Q: What chemical problem does this site pose for an antibody?

A: The target, a group-specific protein from Bacillaceae, mixes exposed hydrophobic side chains with acidic loops. A binder has to cover the greasy parts while providing partners for the polar groups it takes out of water. Every structure and binding outcome here is a prediction, and nothing has been measured.

Q: These are the sequences, numbered sequentially along each chain.

Target: MRFDEQPVTVDENVNVFAAIPEDGTVIGTATQEELQMAQELECRHLAHMRLMDSNIQIQGASYKELLQEYLEFETKSAEFWKAIYKRLDVPWEWILRIDLAHGYIYVINPFDDEVID

Starting antibody Fv, heavy and light: VH: DVQLQESGPSLVKPSQTLSLTCSVTGDSIEYGSWSWIRKFPGNRLEYMGYVNERGKSRYNPSLKSRISITRDTSKNQYYLDLNSVTTEDTATYYCANGSFDYWGQGTLVTVSA VL: DIVLTQSPATLSVTPGNSVSLSCRASQSVGKLLHWYQQKSHESPRLLIKFASTLVSGIPSRFSGSGSGTDFTLSINSVETEDFGMYFCQQSIRQPYTFGGGTKLEIK

Here is the predicted structure of the unmutated complex.
């Protein structure tokens, strides 16, 4: 049966990059809950980066526990963004970010001349 | 409490440059994008362009050879210059923030000999 | 440029009745379509953003729906302060474009 599923690739690659809006285009606003979660996830991300860049000893914690917390962070972050993409009904190919100060959700377009450095 | 206010001449002669200032209070123009929009007689709205938080501008292609949008972050102001105006540029000019939830009151500019 | 066609051009309504205003795009704009109200001698006022999100401070009698090319602004039980011009605007492609407007007037 799986070999009988010929790929019908009508418009398969048409929407991948041609439909990306201009860099910085706002496509939605984070809800209050989404903004709070985004701020929390950013704080946890910065904390992990500081621990990796420092020579701080972590008392009462093992390397395994630190890895588990990081994996939990990555999982929560992925679930958070998956929910955002679904709520906004946008293609998975778009790169989204949130302005943590104002809650704007905007697109990054790496093919825009301003963004390419 | 964000406020935008347009200022500049209300009468401009054909072939001259129309220059307008948008003064912003209650927010810093260092962040986000800042736009100009105009409304012609007969209620037609036209988006003119913006300047972004990196100071880079984008313009409506219909105006690209004549338009300049710039900013001065020390004065918290941004500017519209429209060169070589004609009577067809007579309109009410608005400044607005990037999300369009704050607009200036608008200023009518008449292009007439 | 993406053309936004609004209909009807003028809509006469008795206060208390409900109305719907149409905006059609020449190509898909996804949900990046916004609705504004403009009264005489005033600036445009954003009512609905992203097709259906009601802006804070806007009465709940306003609602928006649609995606792609067909969009509707609905006003449940029109009030006297609702009369004026209504515009749609897309933000998926530069240059941003506005519809030609619908005038809502008292019958």

The first trial changes light phenylalanine 50 to leucine and light arginine 93 to leucine. What happens?

A: Light Phe50, in CDR-L2, lies against target Val26, Ile27 and Gly28. Light Arg93, in CDR-L3, rests on target Ala19 and hydrogen-bonds to its backbone. The pair is predicted to impair binding. No reliable pose emerges, and neither mutation can be blamed alone.

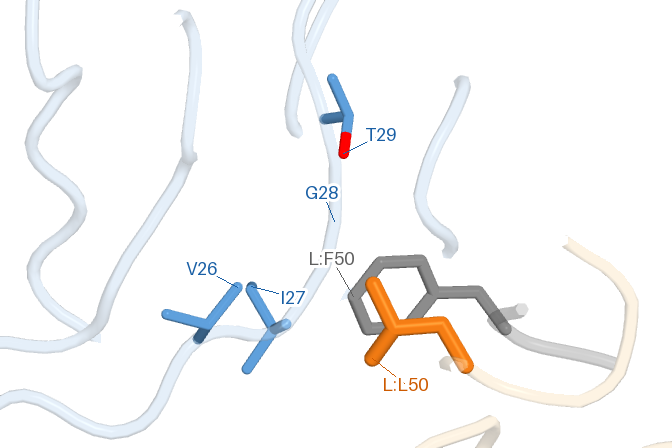
Light phenylalanine 50 to leucine near target Val26 to Thr29, with the old side chain gray, the new one orange and target residues blue. Each close-up shows one of several predicted models, with close polar atoms joined by dashes; the description keeps to bonds found in a majority of the models.

Q: What about light arginine 93 to tyrosine?

A: Starting again from the arginine that touches target Ala19, predicted affinity increases, and this becomes the current lead. Tyr93 keeps the backbone hydrogen bond and the packing, and adds target Pro21. Aromatic rings sit well against proline, which may explain the gain.

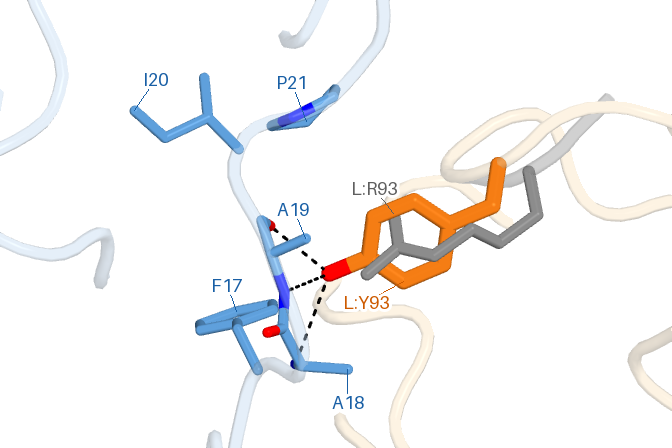
Light arginine 93 to tyrosine beside target Ala19 and Pro21.

Q: And light phenylalanine 50 to glycine?

A: This removes the ring covering target Val26 to Gly28. Computed binding goes down sharply, with no dependable pose. Glycine probably leaves that stretch of strand uncovered.

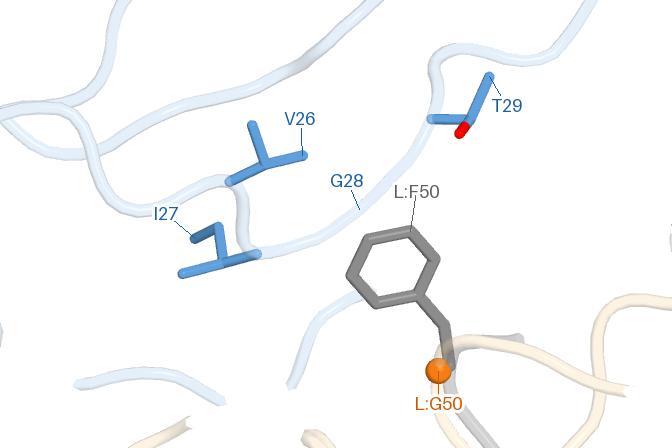
Light phenylalanine 50 to glycine, overlaid on the earlier pose, near target Val26 to Thr29.

Q: How does light phenylalanine 50 to threonine fare with light tyrosine 93 to phenylalanine?

A: The original rings meet the target's Val26 to Gly28 and its Ala19 and Pro21, respectively. The variant badly underperforms in silico and has no trustworthy pose. Losing the ring at 50 could be enough, so the value of the hydroxyl at 93 stays unknown.

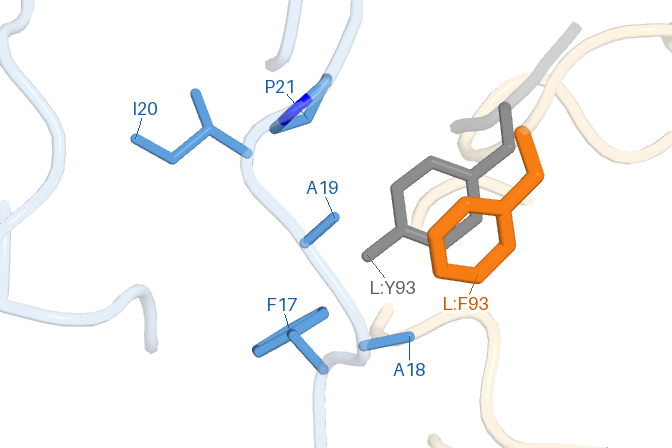
Light tyrosine 93 to phenylalanine, overlaid on the earlier pose, near target Ala19 and Pro21.

Q: What of light isoleucine 92 to leucine with light tyrosine 93 to aspartate?

A: Ile92 touches target Trp94, while Tyr93 holds target Ala19 and Pro21. Predicted affinity decreases greatly, and the pose is uncertain. A charge facing nonpolar residues is a plausible cause, but this trial cannot separate the mutations.

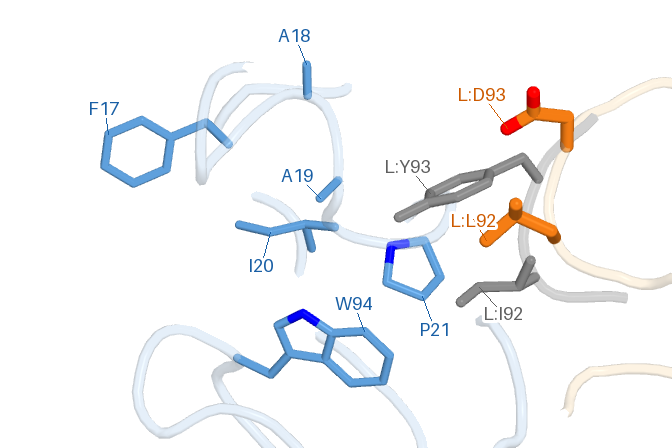
Light isoleucine 92 to leucine and tyrosine 93 to aspartate near target Ala19, Pro21 and Trp94.

Q: Suppose light phenylalanine 50 goes to tyrosine?

A: Phe50 spans target Val26, Ile27 and Gly28. Computed binding stays about level, so the current lead keeps phenylalanine. Tyrosine covers the same residues, suggesting that the ring does the work and the hydroxyl adds little.

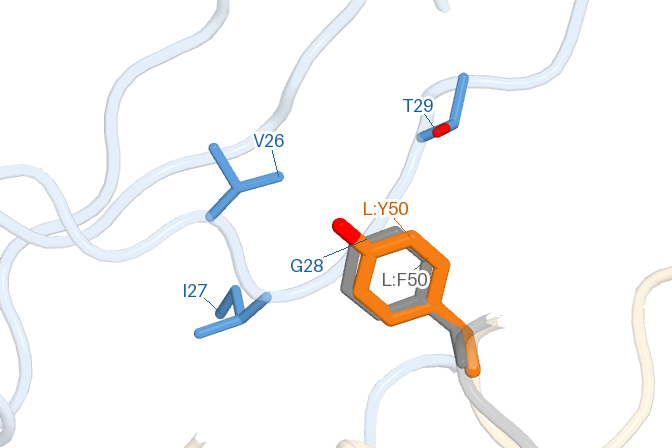
Light phenylalanine 50 to tyrosine beside target Val26 to Thr29.

Q: What does light serine 91 to asparagine do?

A: Ser91, in CDR-L3, only grazes target Thr25. The mutation is predicted to impair binding. Asparagine makes equally faint contact, and light Tyr96 gains a hydrogen bond to target Glu22, so the contacts leave the loss unexplained.

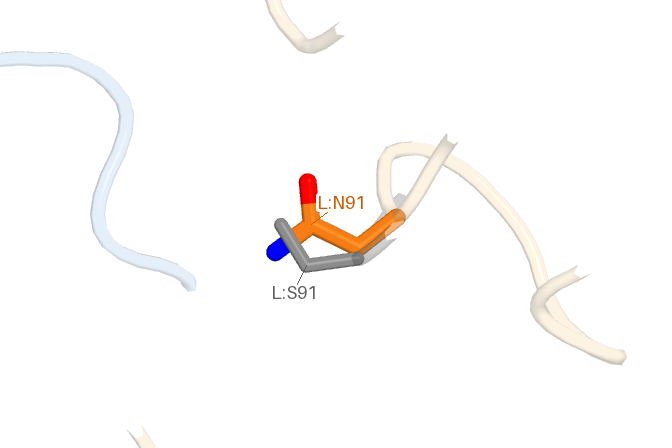
Light serine 91 to asparagine, with no target residue near enough to draw.

Q: And light leucine 32 to histidine?

A: Leu32, in CDR-L1, nestles against target Ile27. Computed binding goes down steeply, and no convincing pose remains. A polar, flat imidazole is probably a poor substitute in this contact between branched hydrocarbons.

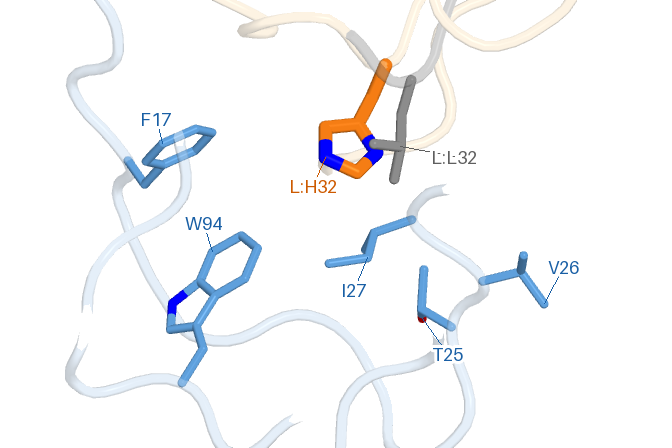
Light leucine 32 to histidine, overlaid on the earlier pose, near target Ile27 and Trp94.

Q: What comes of heavy asparagine 52 to arginine with light tyrosine 93 to lysine?

A: Heavy Asn52, in CDR-H2, hydrogen-bonds to target Glu114, and light Tyr93 sits on target Ala19 and Pro21. The combination underperforms in silico. The pose shifts: heavy Arg52 bonds to the backbone of target Asp23, light Tyr96 bonds to target Glu22, and light Lys93 finds no lasting contact. The new bonds apparently do not repay the lost ones, though either mutation could be responsible.

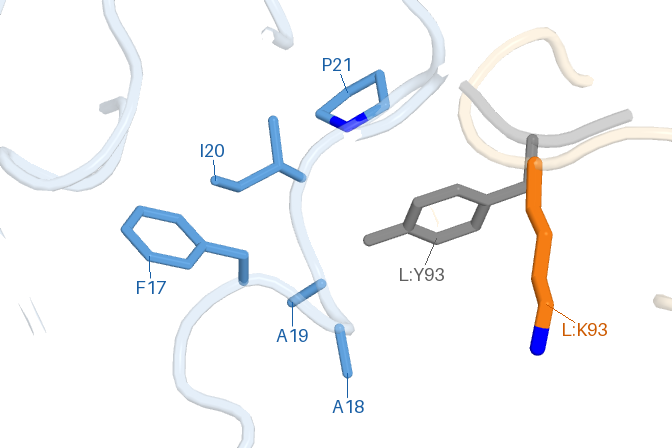
Light tyrosine 93 to lysine near target Ala19 and Pro21.

Q: How about heavy arginine 58 to histidine?

A: Arg58, also in CDR-H2, forms salt bridges with target Glu22 and Asp112. Predicted affinity decreases markedly, without a reliable pose. Histidine is shorter and mostly neutral, so it probably cannot bridge the two carboxylates.

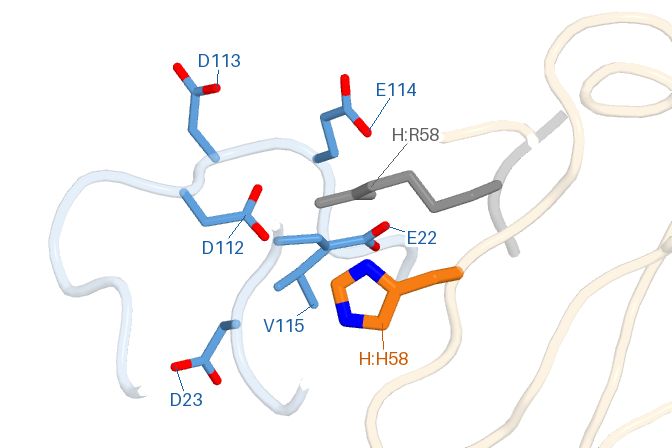
Heavy arginine 58 to histidine near target Glu22 and Asp112.

Q: And light threonine 53 to glutamate?

A: Thr53, in CDR-L2, has no consistent contact with the target. The mutation is predicted to improve binding and joins Tyr93 in the current lead. Glu53 hydrogen-bonds to target Thr29, likely because its longer side chain reaches where threonine cannot.

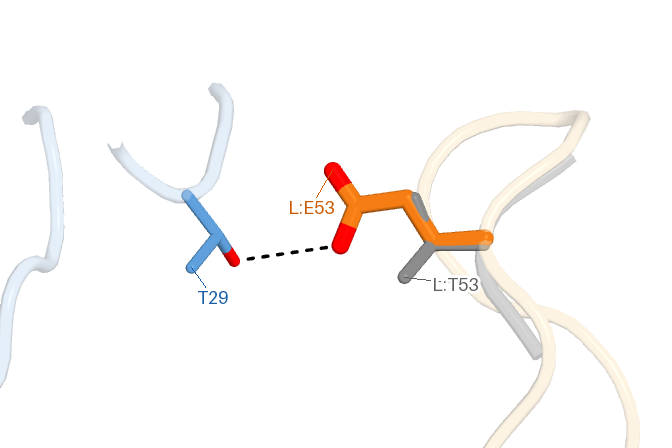
Light threonine 53 to glutamate beside target Thr29.

Q: What about light lysine 31 to glutamate?

A: Lys31, in CDR-L1, hydrogen-bonds to the backbone of target Arg87. Computed binding goes down. Glutamate merely brushes Arg87. Pairing an acid with arginine looks attractive, but lysine's partner is presumably the backbone carbonyl, which needs a donor. Nearby target Asp89 may also repel the acid.

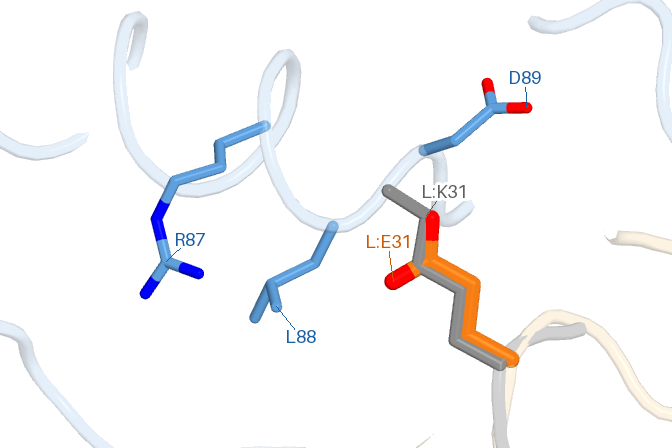
Light lysine 31 to glutamate near target Arg87, Leu88 and Asp89.

Q: What does light tyrosine 93 to aspartate do alone?

A: In the current lead, Tyr93 bonds to the backbone of target Ala18 and Ala19 and lies against Ala19 and Pro21. The variant underperforms in silico by a wide margin. No credible pose forms, probably because a short, charged side chain cannot cover this nonpolar patch. That could also account for the earlier result with leucine at 92.

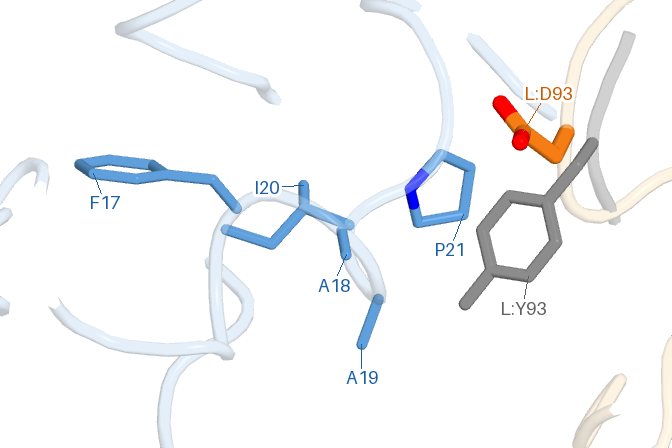
Light tyrosine 93 to aspartate near target Ala18, Ala19 and Pro21.

Q: And light isoleucine 92 to tryptophan?

A: Ile92 now contacts target Phe17. Predicted affinity decreases substantially. The new ring meets target Trp94, and light Gln94 picks up packing and a hydrogen bond with target Glu22. However, light Tyr93 loses both backbone bonds and its contact with Pro21, so the extra bulk seems to dislodge a valuable neighbor.

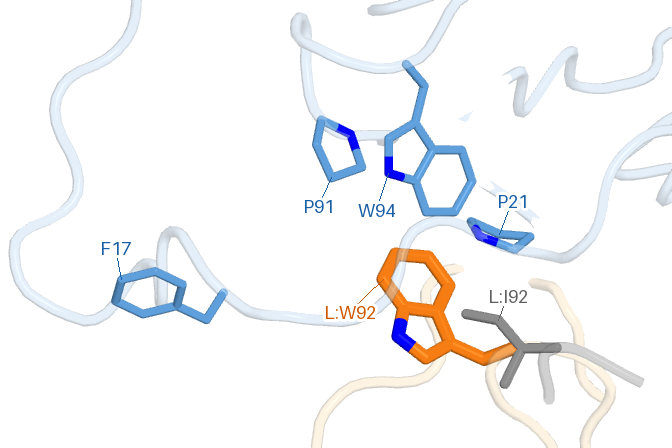
Light isoleucine 92 to tryptophan near target Phe17, Pro21 and Trp94.

Q: What happens with heavy serine 99 to leucine and light glycine 30 to tyrosine?

A: Heavy Ser99, in CDR-H3, has no persistent contact, and light Gly30, in CDR-L1, just skims target Phe17. The pair outperforms the current lead in silico, and both are carried forward. Heavy Leu99 settles against target Val26 and Tyr104, while light Tyr30 covers target Val90, Pro91 and Trp94. Light Ile92 trades target Phe17 for Pro21 and Trp94, and light Tyr93 gives up its bond to target Ala18. Burying more hydrophobic surface probably helps, but each mutation's share is unknown.

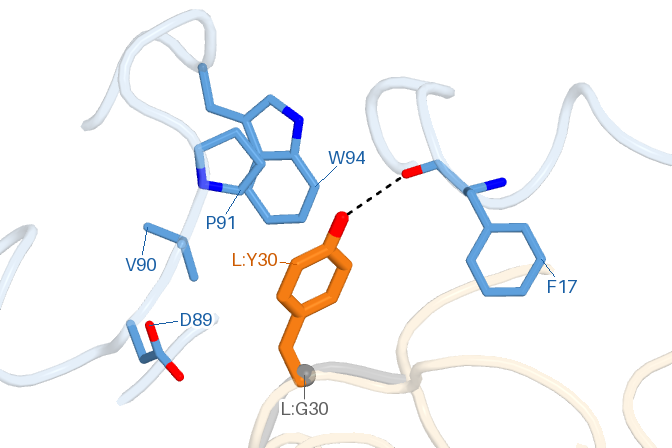
Light glycine 30 to tyrosine beside target Val90, Pro91 and Trp94.

Q: How does light phenylalanine 50 to glutamine fare?

A: Phe50 still covers target Val26 to Gly28. This mutation is predicted to impair binding. Glutamine retains only Gly28, and light Glu53 loses its bond to target Thr29. As with the other substitutions here, a broad aromatic face appears to be what the strand needs.

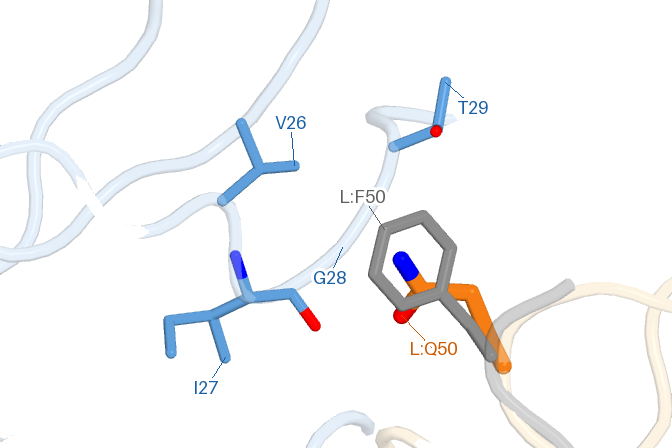
Light phenylalanine 50 to glutamine near target Val26 to Thr29.

Q: And light leucine 32 to phenylalanine?

A: Leu32 still rests on target Ile27. Computed binding goes down a long way. Phenylalanine keeps Ile27 and adds target Val90 and Trp94, but light Phe50 loses target Val26 and light Glu53 loses target Thr29. Together with the histidine result, this suggests that a ring fits poorly here, even a hydrophobic one.

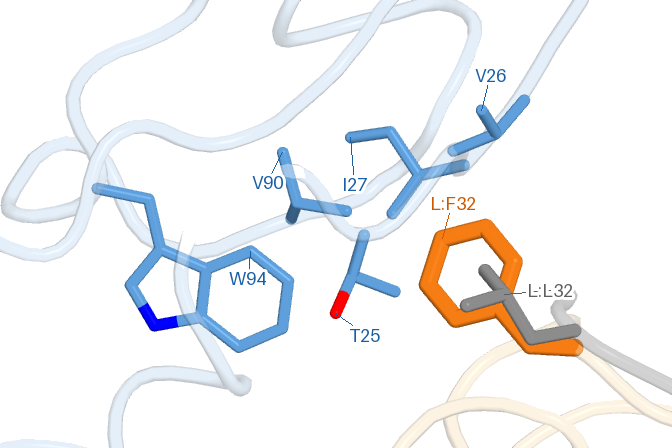
Light leucine 32 to phenylalanine near target Ile27, Val90 and Trp94.

Q: Which design is best overall?

A: The one carrying heavy serine 99 to leucine and, in the light chain, glycine 30 to tyrosine, threonine 53 to glutamate and arginine 93 to tyrosine. It far outperforms the start in silico, and its interface is predicted with confidence.

Its sequence: VH: DVQLQESGPSLVKPSQTLSLTCSVTGDSIEYGSWSWIRKFPGNRLEYMGYVNERGKSRYNPSLKSRISITRDTSKNQYYLDLNSVTTEDTATYYCANGLFDYWGQGTLVTVSA VL: DIVLTQSPATLSVTPGNSVSLSCRASQSVYKLLHWYQQKSHESPRLLIKFASELVSGIPSRFSGSGSGTDFTLSINSVETEDFGMYFCQQSIYQPYTFGGGTKLEIK

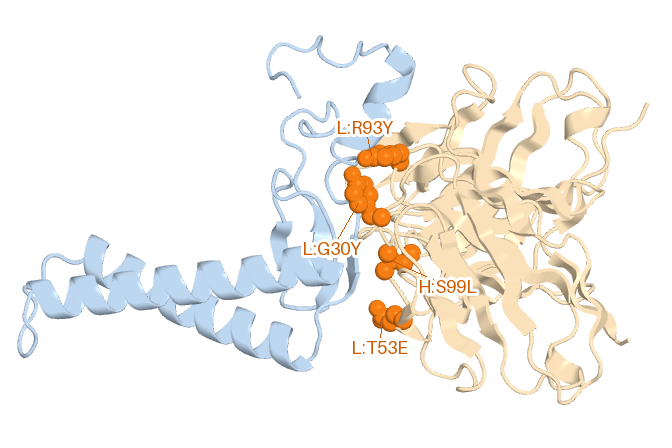
The final complex, with the target pale blue, the binder pale orange and side chains that differ from the start as orange spheres.

Q: What does this target want from a binder?

A: The predictions favor aromatic rings at light 50, over target Val26 to Gly28, and at light 93, where tyrosine meets target Ala19 and Pro21. They favor aliphatic side chains at light 32, against target Ile27, and at light 92, against target Pro21 and Trp94. Light Tyr30 and heavy Leu99 extend the hydrophobic cover, though they are supported only as a pair.

Among polar contacts, they favor heavy Arg58 between target Glu22 and Asp112, a donor such as lysine at light 31 for the target's Arg87 backbone, and glutamate at light 53 for target Thr29. Heavy Tyr50, Arg54 and Lys56 also meet the target's acidic loops, and light Ser67 bonds to target Asp89, but their contributions are untested.

The predictions argue against losing the ring at light 50, placing acids at light 31 or 93, swapping heavy Arg58 for histidine, or putting asparagine at light 91. They also disfavor rings at light 32 and 92, where new contacts can come at the expense of neighboring ones.